Biochemist: How does a binder grip a helical surface where aromatic rings lie among charged side chains, many of them basic? That is the problem this Nostoc ATPase poses for an 88-residue minibinder.

The target sequence is: MSARPDSPWHYARAFYALVKAESRLRKLIRFVGRTESYLQSESDDEMILDCLNEIEQHLNFVRQIASNKPMDLIEKIQAELALKDCNAGQIKDATGATYPEIFAVLKQLTDEGKVSHYFDNNSVLTYQMKKQPFWRV

The starting binder is: SEEQERRLYAAHMRYLRAMAQTKREIGDDGTGLSDEEQDELFEATMQIAQGNVAPETVEVVLRLAAKAAPQISKVIRDFLREAAEIMQ

Backbone model:
């Protein structure tokens, strides 16, 4: 039996995520529709793709609510790393998965170029989402 | 009570719908709030609707309402009034 959110407040979060996706899409439409600036650059293409990725993240959250499915482990780990950089112990605490499962997903995400790692100030191996330019910083 | 909780959830959803519509009307750049401030406002109003009312939370909402564009401020204040009536 699939797990669902235990309270209706996840639907409020889904609604808010939809509003954010709508806002980003309106900005994207204006950006792409700049007819007087039709000379495009690689950074413009990156901006479009990053904005689409952000929209997709919001829609995927809503999709999980609507599908009545728990997030799979790869989705959970990506969600945690989107919030902050994490070591494996923090990922284990957040997901409840075993270390072998977590390391398998982290290897997959690293191989796909979505995650990187570094040693923090305490020499602890720390994982991060590969940085994407944040437009309109 | 359970009825109070249902009414607060409904009030918060009305608030969220009104906010979304107001943003469409005035433009996403016209709210007077940064993305981070809008996230902060969402979390604070949701805490209030869940019954987790602290003076600090209410002060955050009032501060952001004072900073926001007038149309946004009205929606926020209407929610606070409705929530207060339900809690009494």
């Amino acid at each position: 039996m699939s797990a669902r959110p235990d309270s209706p407040w996840h639907y409020a979060r889904a609604f808010y995520a939809l509003v954010k996706a709508e806002s980003r899409l309106r900005k994207l439409i204006r950006f792409v529709g700049r007819t007087e600036s039709y000379l495009q650059s690689e950074s413009d293409d990156e901006m479009i793709l990053d904005c689409l990725n952000e929209i997709e993240q919001h829609l995927n959250f809503v999709r999980q609510i609507a599908s009545n499915k728990p997030m799979d482990l790869i989705e959970k780990i990506q969600a945690e790393l989107a919030l902050k950089d994490c070591n494996a112990g923090q990922i284990k605490d957040a997901t409840g998965a075993t270390y072998p499962e977590i390391f398998a997903v982290l290897k997959q995400l690293t191989d796909e170029g979505k995650v990187s790692h570094y040693f923090d100030n305490n020499s602890v191996l720390t994982y991060q989402m590969k940085k994407q330019p944040f437009w309109r910083v | 009570s359970e009825e109070q909780e249902r009414r607060l959830y409904a009030a918060h959803m009305r608030y969220l719908r009104a906010m979304a519509q107001t943003k469409r009307e005035i433009g996403d750049d016209g709210t007077g709030l940064s993305d981070e401030e809008q996230d902060e406002l969402f979390e604070a109003t949701m805490q209030i609707a869940q019954g987790n009312v602290a003076p600090e939370t209410v002060e955050v909402v009032l501060r952001l309402a004072a900073k926001a564009a007038p149309q946004i401020s009205k929606v926020i204040r209407d929610f606070l009034r409705e929530a207060a009536e339900i809690m009494q």

Structural biologist: All structures and outcomes here are computed, with no experiment behind them. In the starting model, the binder meets the target with helix 1, helix 2 and the loop between them. Each design edits the best binder so far, the parent sequence.

Biochemist: What happens with L8R in helix 1 and E43G in helix 2?

Structural biologist: Predicted affinity rises, and this design becomes the parent sequence. Binder position 8 has no lasting target contact with either side chain, and glycine gives up E43's salt bridge to target R13. Meanwhile, target W9 gains a hydrogen bond from binder E5 and loses its packing against binder H12. These contacts don't clearly explain the gain.

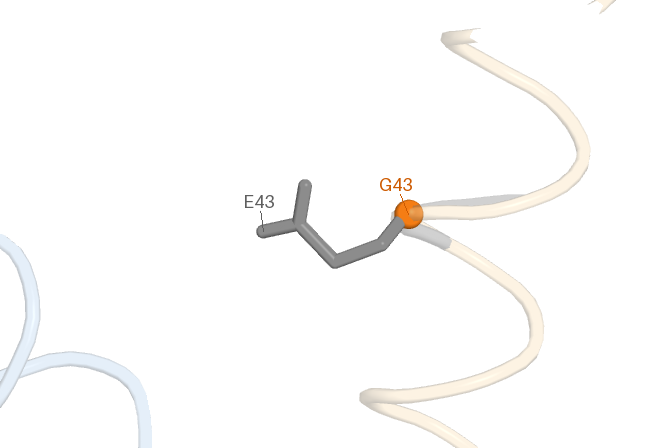
E43G, with no target residue near enough to draw; close-ups show old side chains in gray, new ones in orange and target residues in blue. Each close-up shows one of several predicted models, with close polar atoms joined by dashes; the description keeps to bonds found in a majority of the models.

Biochemist: And E5K with A20Q, both in helix 1?

Structural biologist: The calculation disfavors them, so neither is kept. Lysine only grazes target W9, losing the hydrogen bond, plausibly because it cannot accept one from the indole as glutamate can. Glutamine retains alanine's packing against target F15 and V19 and adds a hydrogen bond to target E22, without rescuing the pair.

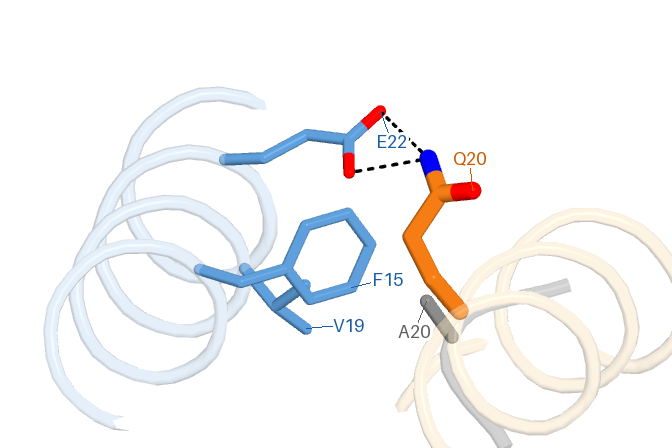
A20Q beside target F15, V19 and E22.

Biochemist: How about H12F in helix 1 with Q38D in helix 2?

Structural biologist: Predicted affinity is about unchanged, and the parent sequence stays. Phenylalanine rests against target W9 and A12, which histidine only brushed. Aspartate keeps the binder's backbone hydrogen bond to target Y16 and adds a side-chain one, while both it and binder D35 form salt bridges with target K20. Binder F42 loses target A12, however, which may offset these additions.

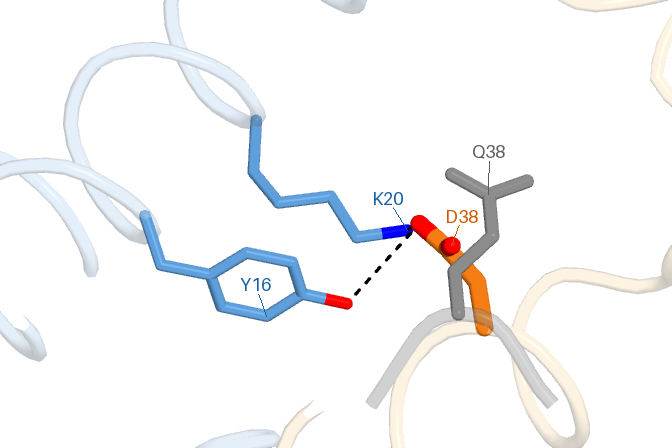
Q38D with target Y16 and K20.

Biochemist: What do L16F in helix 1 and A49V in helix 2 do?

Structural biologist: This design is far less likely to bind, by the model, and is dropped. Binder L16 lay against target A12 and F15, and binder A49 against target W9. With both enlarged, no reliable binding arrangement emerges. Crowding is plausible, but there are no trustworthy new contacts to inspect.

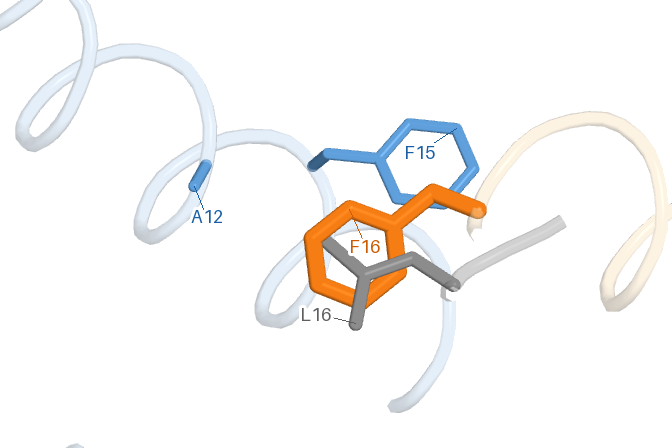
L16F near target A12 and F15.

Biochemist: Suppose L16F comes with the neighboring edit R17M?

Structural biologist: Predicted affinity again falls steeply, leaving the parent sequence in place. Both original residues leaned on target F15, and the model cannot place the edited binder with confidence. Suspicion falls on the shared L16F, though methionine may contribute.

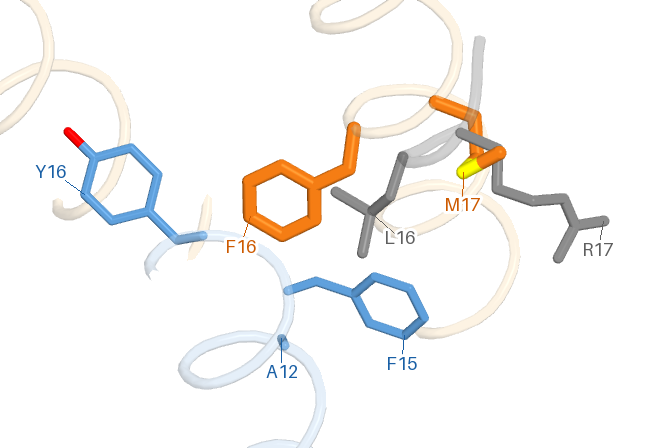
L16F and R17M with target A12, F15 and Y16.

Biochemist: What about K23E in helix 1 and F42Y in helix 2?

Structural biologist: The pair is predicted to be harmful and is set aside. Binder F42 spanned target A12, R13 and Y16, whereas tyrosine keeps only Y16; perhaps its hydroxyl fits poorly there. Glutamate loses lysine's faint contact with target R26. Binder Q38 gains a hydrogen bond to target K20, but binder D39 loses its salt bridge there and its backbone bond to Y16, and binder M46 leaves target R13.

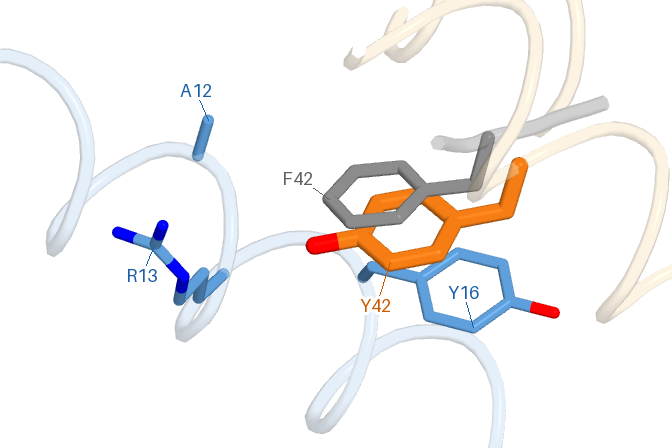
F42Y alongside target A12, R13 and Y16.

Biochemist: How does the binder take D28E in the loop and Q50M in helix 2?

Structural biologist: That design is inferior by the score and isn't carried forward. Glutamate preserves the hydrogen bond to target S23 but loses aspartate's packing there and its salt bridge to target R26. Methionine meets target W9 as glutamine did. The binder also shifts, so side-chain length may matter in the loop, although neither edit is isolated.

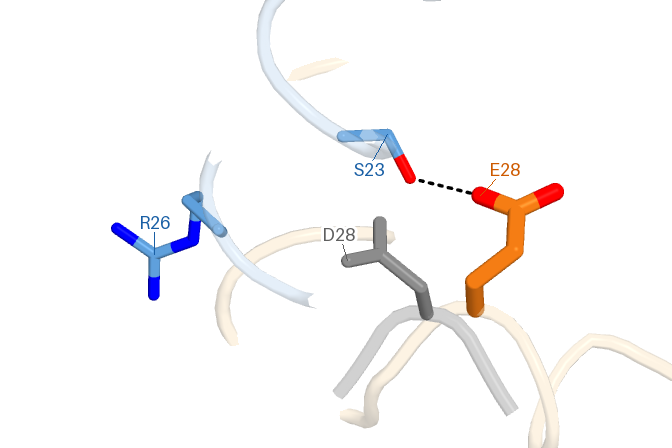
D28E with target S23 and R26.

Biochemist: And L16V in helix 1 together with D39E in helix 2?

Structural biologist: They are strongly disfavored by the calculation and discarded. Leucine covered target A12 and F15, while aspartate hydrogen-bonded to target Y16 and paired with target K20. No dependable complex is predicted afterward. Both edits preserve chemical class, which suggests that shape or reach matters at one or both positions.

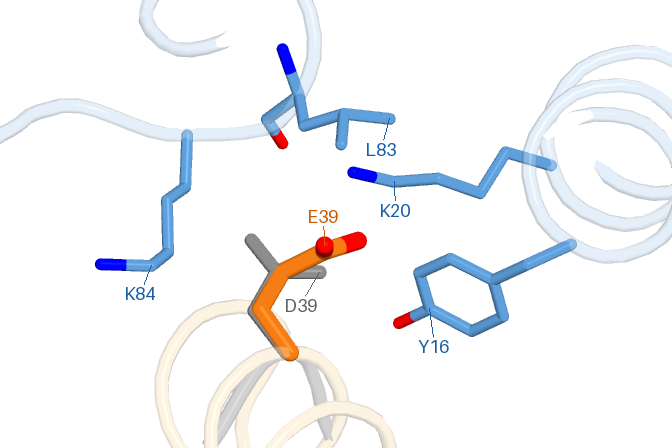
D39E overlaid on the earlier pose, with target Y16, K20, L83 and K84.

Biochemist: What if L16F is paired with R24D, further along helix 1?

Structural biologist: By the model, binding becomes much less likely, so the parent sequence stands. Binder R24 formed a salt bridge with target E22, despite lying near the positive target R26. Aspartate could repel E22, but the binder's placement is too uncertain to tell. L16F has now fared badly with three different partners, suggesting that the ring doesn't fit against target A12 and F15.

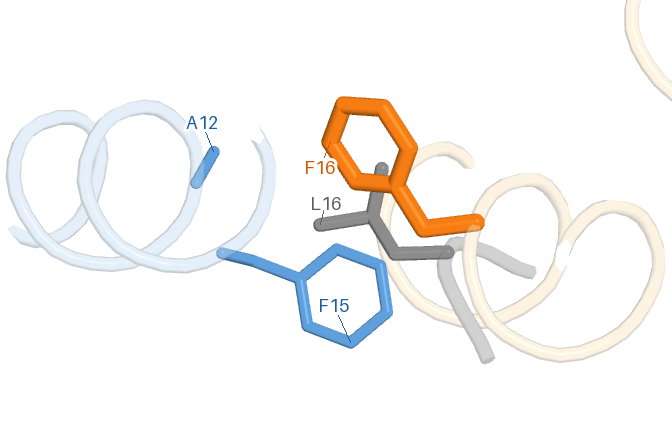
L16F shown with target A12 and F15.

Biochemist: What comes of E5R in helix 1 and Q38K in helix 2?

Structural biologist: Together they are predicted to be very harmful, and neither is retained. Arginine only skims target W9, giving up glutamate's hydrogen bond. Lysine keeps the backbone bond to target Y16, while binder D28 loses its packing against target S23. Adding positive charge opposite a largely basic surface may explain why the drop is so large.

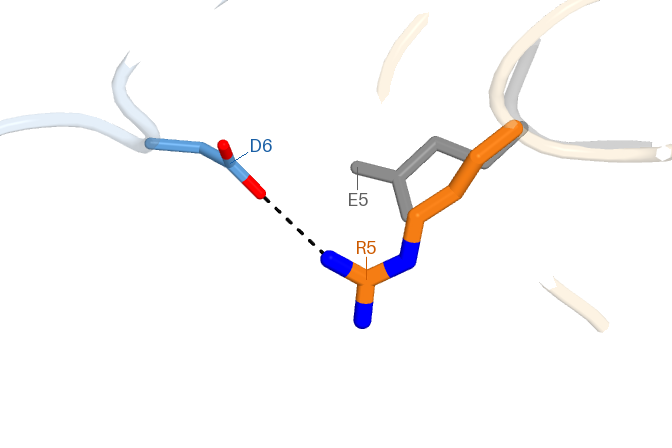
E5R near target D6, with the old binder overlaid on the new pose.

Biochemist: How do L16I and, in helix 2, M46Q fare?

Structural biologist: Predicted affinity falls, and both are left behind. Isoleucine keeps target A12 and F15 and also reaches Y16. Glutamine still meets target W9, but trades methionine's packing against target A12 and R13 for a hydrogen bond to R13. Binder F42 also loses A12, and binder D39 its backbone bond to Y16. Thinner nonpolar cover may be the cost.

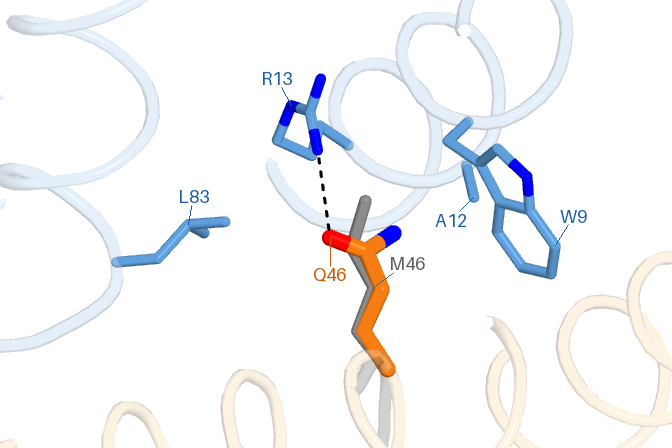
M46Q with target W9, A12, R13 and L83, the old binder overlaid on the new pose.

Biochemist: And D39S with F42I, both in helix 2?

Structural biologist: This design is far inferior by the score and is rejected. Binder D39 and F42 both held target Y16, with the aspartate also reaching K20 and the ring covering A12 and R13. The model finds no convincing placement once both are replaced. Losing the charge and the ring together may remove an anchor around Y16.

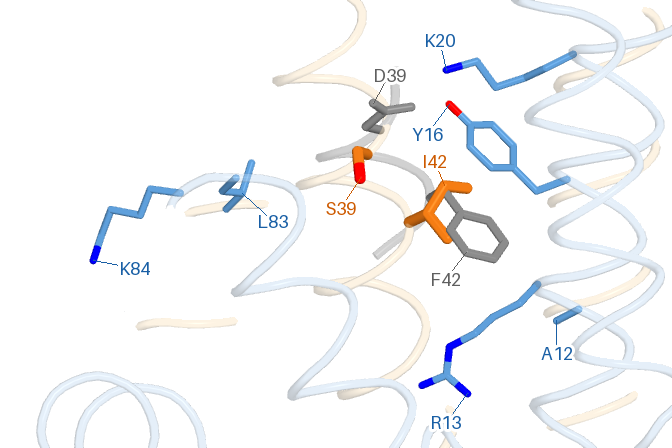
D39S and F42I with target A12, R13, Y16, K20, L83 and K84.

Biochemist: What about G43E and Q50R in the same helix?

Structural biologist: The calculation favors them, giving a new parent sequence. Where glycine made no lasting contact, glutamate restores the original salt bridge to target R13. Arginine keeps glutamine's packing against target W9 and adds a salt bridge to target D6, although it sits near the positive R13. The two ion pairs plausibly outweigh that repulsion.

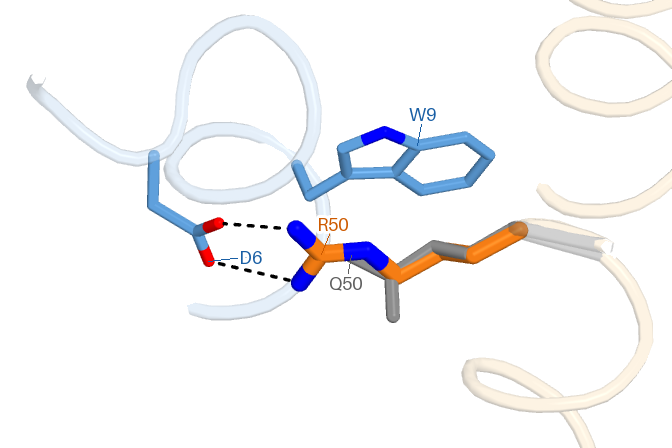
Q50R with target D6 and W9, the old binder overlaid on the new pose.

Biochemist: Suppose helix 2 then takes F42L and R50Q?

Structural biologist: The design is less likely to bind, by the model, so the parent sequence is unchanged. Leucine keeps target Y16 but loses the ring's contacts with A12 and R13, as tyrosine did. Glutamine stays against target W9 but forfeits the bridge to D6. Either loss could matter, and a hydrogen bond gained between binder Y9 and the backbone of target P8 doesn't compensate.

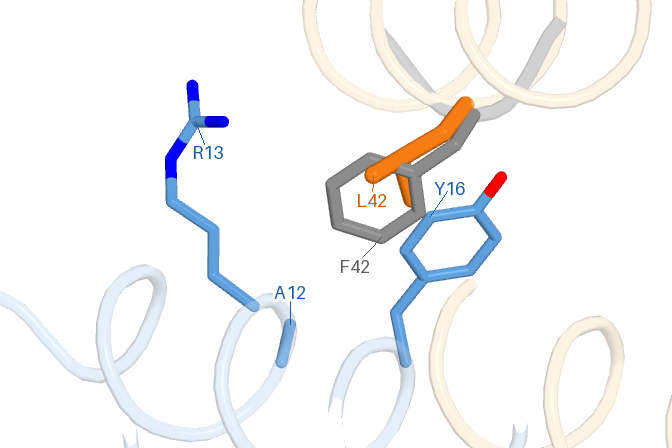
F42L beside target A12, R13 and Y16.

Biochemist: How does A20Y in helix 1 do with R50I in helix 2?

Structural biologist: Predicted affinity falls, and neither edit stays. Tyrosine keeps alanine's contacts with target F15 and V19, and also touches and hydrogen-bonds to target E22. Isoleucine retains target W9 but cannot pair with D6. Both designs that remove binder R50 do worse, which hints that its salt bridge is useful.

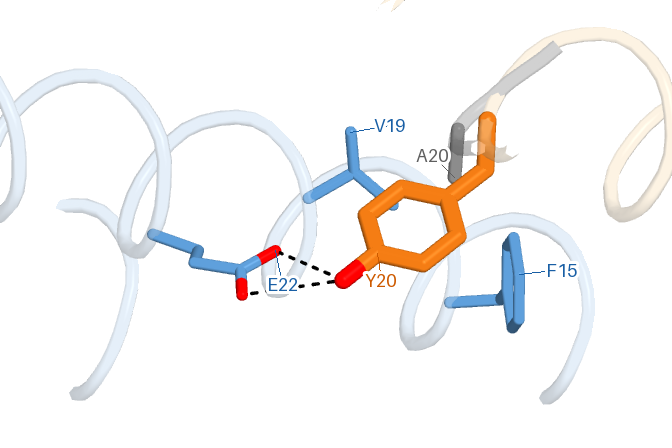
A20Y with target F15, V19 and E22.

Biochemist: What happens with M19A in helix 1 and M46F in helix 2?

Structural biologist: These edits are predicted to be helpful and enter the parent sequence. Binder position 19 makes no persistent target contact before or after. Phenylalanine keeps methionine's contacts with target W9 and R13 and adds A12. Binder E5 now also rests against W9, binder R24 against target E22, and binder R50 is no longer close to R13. The ring may fill this patch better, though an indirect effect of M19A can't be excluded.

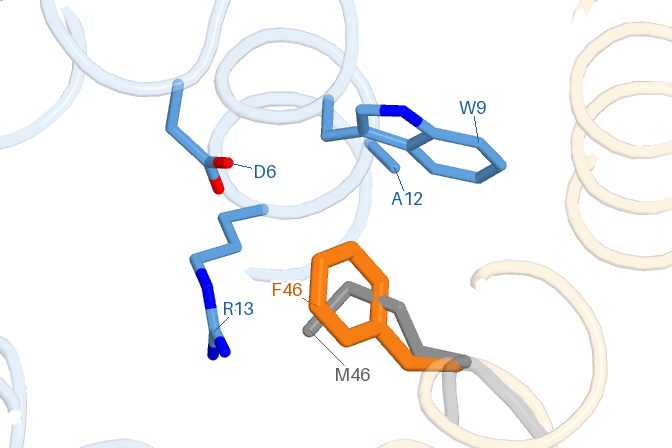
M46F with target D6, W9, A12 and R13, the old binder overlaid on the new pose.

Biochemist: And H12F in helix 1 with D29Y in the loop?

Structural biologist: This design is superior by the score, and both edits are kept. Histidine only brushed target A12, whereas phenylalanine lies against both W9 and A12, while binder F42 and F46 lose A12. Tyrosine exchanges aspartate's salt bridge to target R30 for packing against target K27. Binder D28 also reaches K27, and binder K23 hydrogen-bonds to target S23. H12F brought no net gain alongside Q38D, so the tyrosine or the changed background may make the difference.

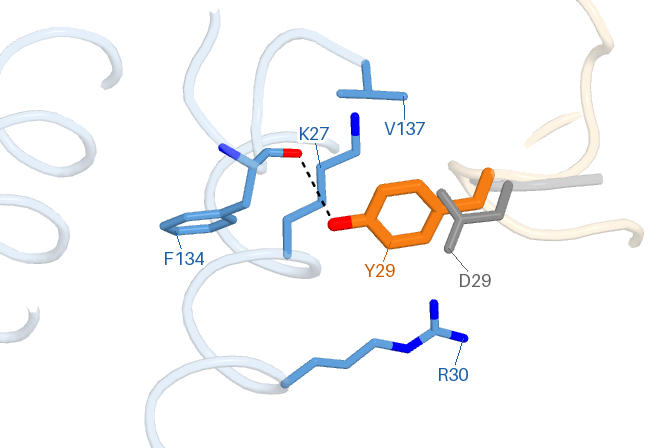
D29Y with target K27, R30, F134 and V137.

Biochemist: Which design comes out best overall?

Structural biologist: That last one, which has a confidently modelled interface and is far more likely to bind, by the model, than the starting binder. It carries L8R, H12F, M19A, D29Y, M46F and Q50R.

Its sequence is: SEEQERRRYAAFMRYLRAAAQTKREIGDYGTGLSDEEQDELFEATFQIARGNVAPETVEVVLRLAAKAAPQISKVIRDFLREAAEIMQ

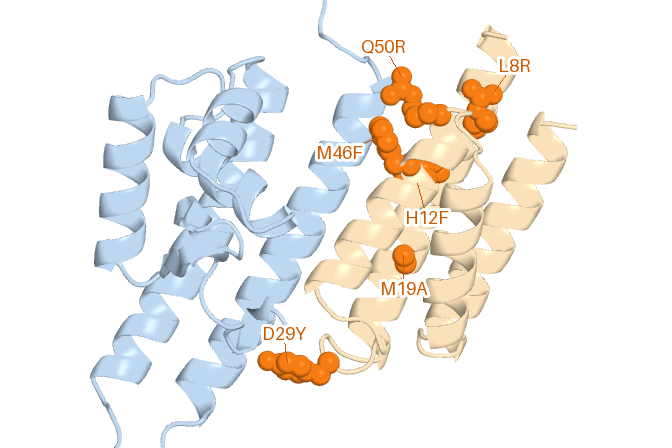
The whole final complex, with the target in pale blue, the binder in pale orange and side chains that differ from the start as orange spheres.

Biochemist: So what does this target want from a binder?

Structural biologist: The edits come in pairs, so individual preferences are inferences. The predictions favor nonpolar cover over target W9, A12, F15 and Y16, with binder Y9, M13, leucine at 16 and phenylalanine at 12, 42 and 46. Small alanines suffice at binder positions 20 and 49.

Around that core, they favor well-placed polar partners: binder E5 for target W9, binder D28 for target S23 and R26, and binder D39 for target Y16 and K20. Binder D35 and E43 meet further basic residues, while binder R24 and R50 pair with target E22 and D6. In the loop, binder Y29 can lie against target K27.

The predictions disfavor designs that replace binder L16 or F42, even with similar side chains, alter the aspartates at 28 or 39, put glutamine at 46, or bring positive charge to 5 or 38. An extra hydrogen bond is generally not predicted to repay lost packing or a lost salt bridge.